User: The target is septicolysin, from Pseudomonadota, possibly just one domain of it: MKLAEALRERKELTSTIEVLRTRLLQNATIQEGTKPTEDPIEIMQALNNAVSRSIELICRINRTNSESVLDGRPLGDWVVERDQLMKKASVYREFANKAGSVVDRYSRSEILIIPTVNVKEYQKKADELAKEVRELDNKIQQANWNIDLL

The starting minibinder, with 91 residues, is: GAGSVKKTYKMVKNFMKGVKKEAKKYLDPKLVDKIYKKSKKSLKDIYDEAMEAAENGDSDEADKYTKKMEQLMIIVGLIFMDQMLAEAESS

The predicted pose of the binder on its target:
Amino acid sequence: MKLAEALRERKELTSTIEVLRTRLLQNATIQEGTKPTEDPIEIMQALNNAVSRSIELICRINRTNSESVLDGRPLGDWVVERDQLMKKASVYREFANKAGSVVDRYSRSEILIIPTVNVKEYQKKADELAKEVRELDNKIQQANWNIDLL
Amino acid sequence: GAGSVKKTYKMVKNFMKGVKKEAKKYLDPKLVDKIYKKSKKSLKDIYDEAMEAAENGDSDEADKYTKKMEQLMIIVGLIFMDQMLAEAESS
């Protein structure tokens, strides 16, 4: 299977695991004197199977990311860089949004208004980072479709 | 009844053995054995209470302890699954 297909299956398994956990907990909280509609042992068996498959995929995906080379670097290194850039872009965006809100509130008081130039600077940096993230993500997605899961 | 208690005990015991085997593939075997040993003792203690209640004809009390065996299976299963997922995701 392709690495992209394995990533999709892992994501689907995460959803399945959450659904099975919810169903299991609903059976555990049934009121005294009512019978559960589902057998908890069967739900636990299905959950165990989903978790085992998810772990297998996680381990194989990690190995594939480590051993596959894209433009002279391990694929996993590109993935980490993308994730770090995404976090940085998010921080700049949140700061710009919050700083704009705070400045407007203080304008009613005796406190001097901070110029909006700093907000524009952080928005521009966030936009530049978002572009870098998008370009790197496209590169990674292309690689994921061309690499077989190890 | 006593039959139902024995059936549940066997099913939970077999599940715990299977989860132990799977967990040892990913986790420290000493940690897995420690958790398994405590869980096996707790399961046996609950089973003994369930069997005593069933033999005394107290079907409500026997069902109470039978449900506790299932709850123990859930707790042990979730502990191992969470640790295995965390270990896989951290590597």

Where do they meet?

Expert: On a largely helical, hydrophobic face of the target. The binder's first helix rests Met11 on Ile41, Phe15 on Met44 and Tyr26 on Ile55. Its third helix lies along the site, with Met81 against Met44, Leu47, Asn48 and Val51, and Asp82 in a salt bridge with Arg21. All structures here are modeled, so every effect on binding is a prediction rather than a measurement.

User: Each round edits the best design so far, the template. What happens with binder methionine 11 to arginine, phenylalanine 15 to aspartate and leucine 85 to methionine?

Expert: Computed binding goes down, and the variant has no reliable pose. Met11 and Phe15 cover the target's Ile41 and Met44, while Leu85 meets Val51 and Ile55. Charges probably suit that oily surface poorly, but the edits cannot be judged separately.

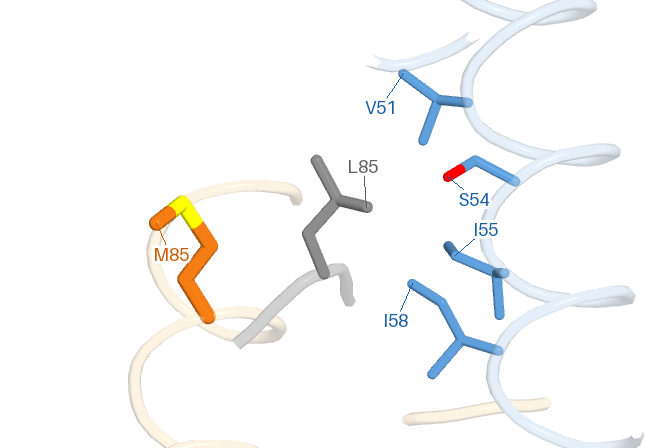
Leucine 85 to methionine, overlaid on the earlier pose near Val51, Ser54, Ile55 and Ile58, with the old side chain gray, the new one orange and target residues blue. Here and below, any dashes link polar atoms that lie close in one sampled model; some don't hold up in repeat predictions, and the text doesn't count them.

User: What about alanine 2 to aspartate, aspartate 82 to glutamate and glutamate 89 to glutamine?

Expert: The predicted effect is negative, and the binder's placement becomes uncertain. In the template, Ala2 has no lasting contact, Asp82 pairs with the target's Arg21, and Glu89 grazes Ile58. Glutamate keeps the charge at 82, so these contacts offer no clear explanation.

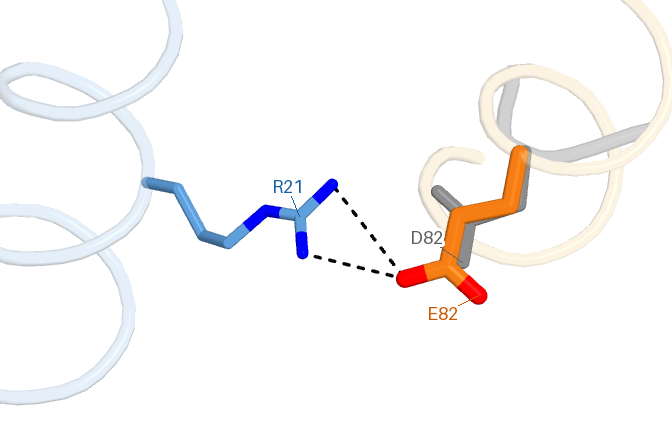
Aspartate 82 to glutamate, beside the target's Arg21.

User: And tyrosine 26 to serine?

Expert: This variant is inferior by the score, with no dependable pose. Tyr26 lays its ring on the target's Ile55, and a small, polar serine probably leaves that side chain uncovered.

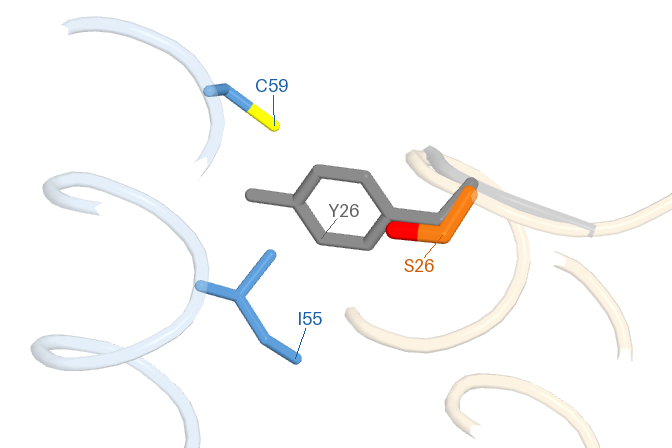
Tyrosine 26 to serine, overlaid on the earlier pose near the target's Ile55 and Cys59.

User: How does methionine 81 to glutamate fare?

Expert: Computed binding falls, and no convincing complex forms. Met81 nestles among the target's Met44, Leu47, Asn48 and Val51. Burying a carboxylate there would likely mean shedding its water without gaining a positive partner.

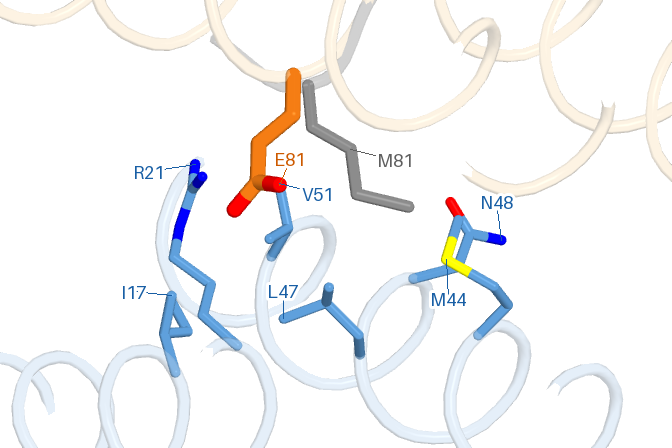
Methionine 81 to glutamate, overlaid on the earlier pose with the target's Arg21, Met44, Leu47, Asn48 and Val51.

User: What does leucine 85 to tyrosine do?

Expert: Its predicted effect is negative, leaving the pose unresolved. Leu85 fits against the target's Val51 and Ile55, where a larger, rigid ring with a hydroxyl may be hard to accommodate.

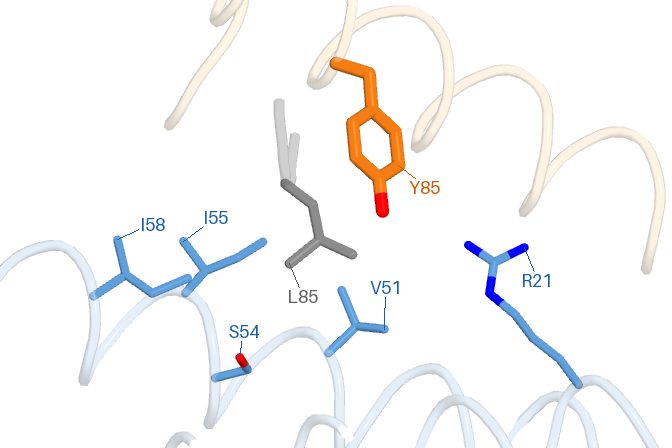
Leucine 85 to tyrosine, overlaid on the earlier pose near the target's Val51, Ser54, Ile55 and Ile58.

User: And methionine 81 to aspartate?

Expert: It is inferior by the score, again without a trustworthy pose. Both acids fare poorly here despite their different lengths, suggesting that the patch around the target's Leu47 and Val51 needs nonpolar cover.

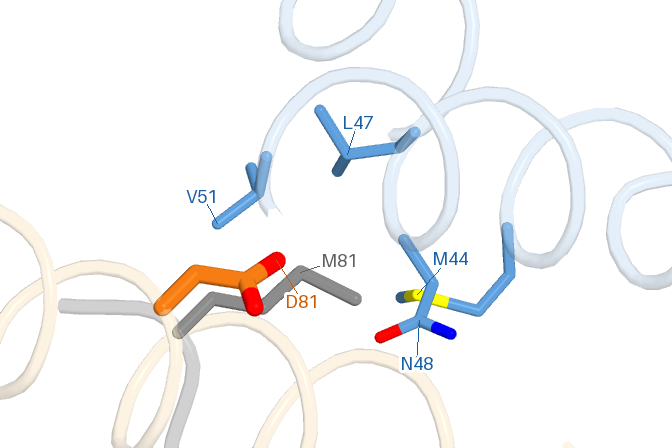
Methionine 81 to aspartate, among the target's Met44, Leu47, Asn48 and Val51.

User: What comes of valine 19 to isoleucine?

Expert: Computed binding goes up, and this becomes the template. Val19 has no persistent target contact, whereas Ile19 just reaches the target's Asn48. So light a touch explains little; the extra carbon may also improve packing between the binder's own helices.

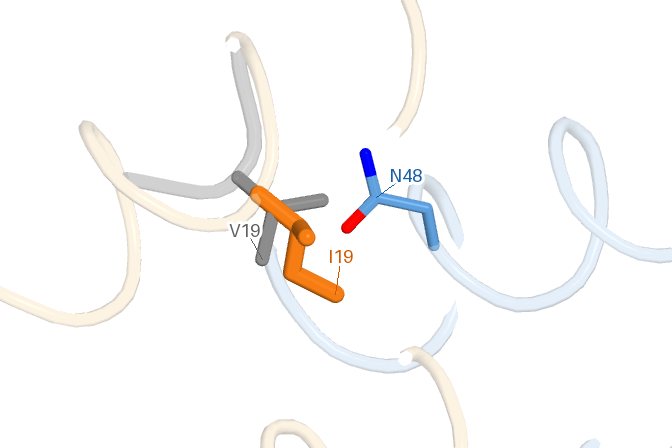
Valine 19 to isoleucine, near the target's Asn48.

User: How about leucine 78 to isoleucine, aspartate 82 to glutamate and leucine 85 to lysine?

Expert: The predicted effect is strongly negative, with no settled pose. In the template, Leu78 brushes the target around Leu24 and Leu25, Asp82 pairs with Arg21, and Leu85 covers Val51 and Ile55. Lysine on that hydrophobic patch is a plausible cause, though the other edits may contribute.

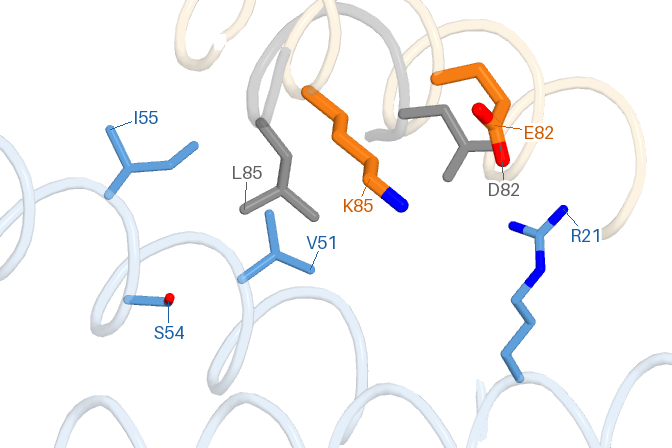
Leucine 85 to lysine and aspartate 82 to glutamate, overlaid on the earlier pose near the target's Arg21, Val51, Ser54 and Ile55.

User: And glutamate 22 to tyrosine?

Expert: By the score it is far inferior, and the model cannot place it reliably. Glu22 only skims the target's Ser52. A bulky ring might crowd this polar spot, but the old contact hardly accounts for so large a loss.

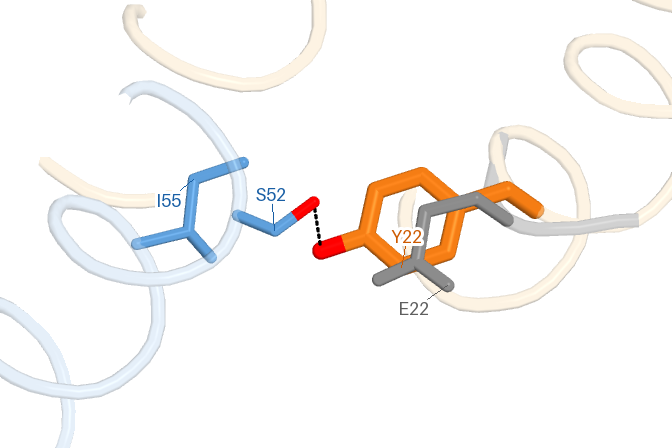
Glutamate 22 to tyrosine, near the target's Ser52 and Ile55.

User: What happens with methionine 11 to alanine?

Expert: The variant is superior by the score and takes over as the template. Ala11 still rests on the target's Ile41, as Met11 does. A methyl group seems sufficient, and may let the helices sit closer while favoring helical structure.

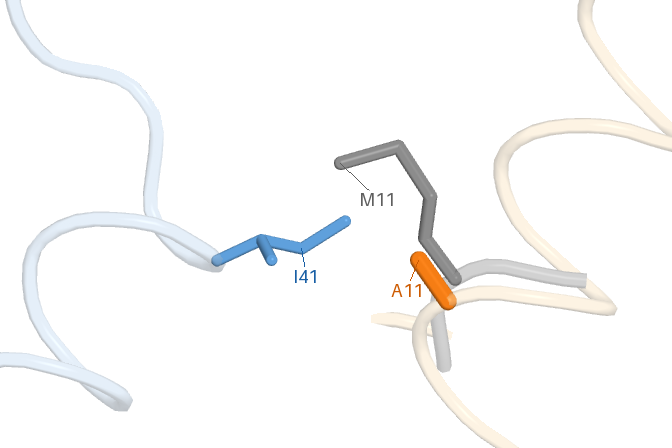
Methionine 11 to alanine, beside the target's Ile41.

User: What about lysine 68 to glutamate?

Expert: Computed binding is about unchanged, so the template stays. Neither side chain on the third helix holds a contact with the target, which probably explains why reversing the charge matters so little.

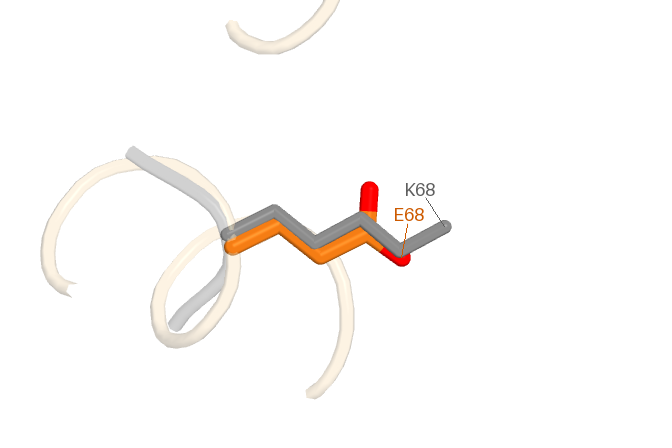
Lysine 68 to glutamate, with no target residue close enough to draw.

User: And phenylalanine 15 to tryptophan?

Expert: The predicted effect is negative. In this template Phe15 lies against the target's Met44 and Asn48, but Trp15 keeps only Met44. Elsewhere, binder Lys67 gains a hydrogen bond to Asn27, and Gln71 presses on Ala28 and bonds to its backbone. The larger ring may shift the binder, and the new contacts evidently do not compensate.

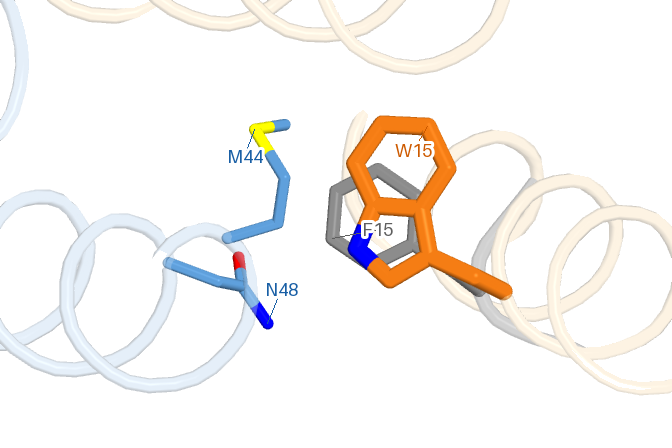
Phenylalanine 15 to tryptophan, near the target's Met44 and Asn48.

User: What follows from glutamate 22 to lysine, methionine 81 to leucine and aspartate 82 to glutamate?

Expert: Computed binding rises, and all three edits enter the template. Where Glu22 only skims the target's Ser52, Lys22 hydrogen-bonds to Asn48 and Ser52, whose oxygens suit its amino group. Leu81 keeps the packing on Leu47, Asn48 and Val51, and Glu82 keeps the Arg21 salt bridge.

Elsewhere, binder Gln71 bonds to the backbone of Ala28, Ile74 gains packing on Ala28 and Leu78 on Leu25, while Leu85 leaves Val51 and Ile55. No single edit can take the credit. Glu82 also appears in two inferior variants, so its effect alone is unknown.

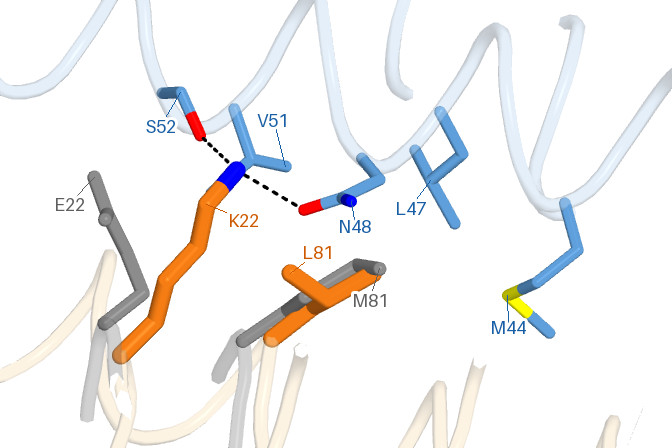
Methionine 81 to leucine and glutamate 22 to lysine, with the target's Met44, Leu47, Asn48, Val51 and Ser52.

User: How does threonine 8 to isoleucine fare?

Expert: The predicted effect is neutral, and the edit is not kept. Neither residue on the first helix engages the target steadily, so the added hydrophobic surface apparently finds no partner.

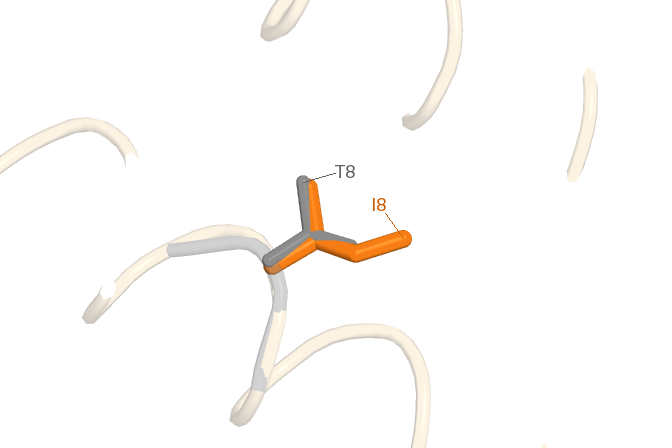
Threonine 8 to isoleucine, with no target residue within drawing range.

User: And isoleucine 19 to asparagine, leucine 81 to valine and alanine 88 to phenylalanine?

Expert: Computed binding drops sharply, and no credible pose remains. In the template, Ile19 grazes the target's Asn48, Leu81 covers Leu47, Asn48 and Val51, and Ala88 sits against Ile55 and Ile58. Asparagine adds polarity, valine may fall short, and phenylalanine may clash; any of these could contribute.

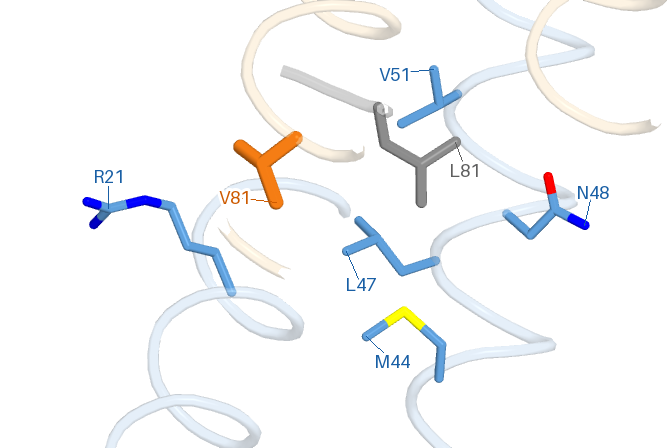
Leucine 81 to valine, overlaid on the earlier pose near the target's Met44, Leu47, Asn48 and Val51.

User: What does glycine 3 to lysine do?

Expert: It is about level by the score, leaving the template as it is. This position near the binder's N-terminus makes no lasting target contact with either residue.

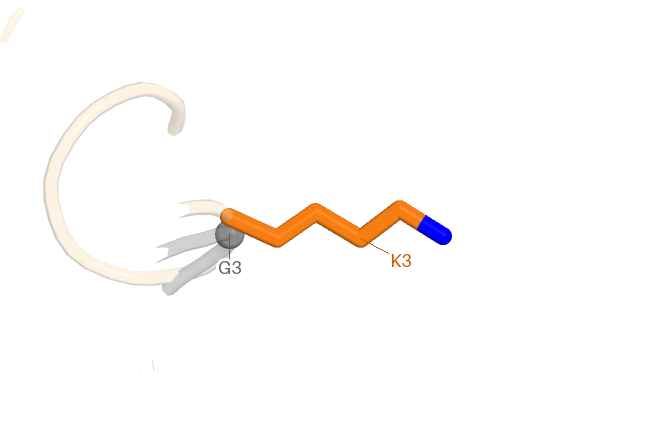
Glycine 3 to lysine, with no target residue near enough to show.

User: Which design is best overall?

Expert: The one carrying Ala11, Ile19, Lys22, Leu81 and Glu82. It is far superior to the start by the score, and its predicted interface is confident: GAGSVKKTYKAVKNFMKGIKKKAKKYLDPKLVDKIYKKSKKSLKDIYDEAMEAAENGDSDEADKYTKKMEQLMIIVGLIFLEQMLAEAESS

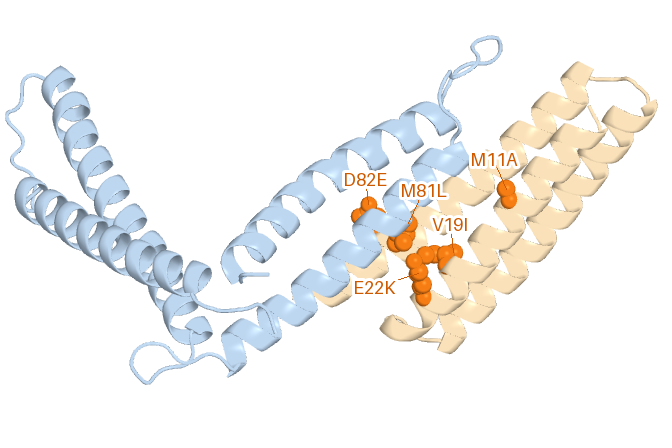
The final complex, with the target pale blue, the binder pale orange and side chains that differ from the start as orange spheres.

User: What does this target want from a binder?

Expert: The predictions favor closely fitted nonpolar side chains along the target's helices. Binder Leu81 covers Leu47 and Val51, Phe15 and Met73 cover Met44, and a small Ala11 suffices at Ile41. Tyr26, Met84 and Ala88 gather around Ile55, while Ile74, Leu78 and Leu85 meet Leu24, Leu25 and Ile17, respectively. Isoleucine is favored over valine at 19.

Polar partners complete the modeled interface: an acid at binder position 82 for Arg21, Lys22 for Asn48 and Ser52, Lys67 for Asn27, and backbone hydrogen bonds from Gln71 to Ala28 and between Ser91 and Asn62. Binder Glu70 packs on Pro40 but lies near the like-charged Asp39, a possible weakness that remains untested.

The predictions argue against acids at binder position 81, serine at 26, tryptophan at 15, and tyrosine at 22 or 85. The edits at 3, 8 and 68, away from the interface, make little predicted difference.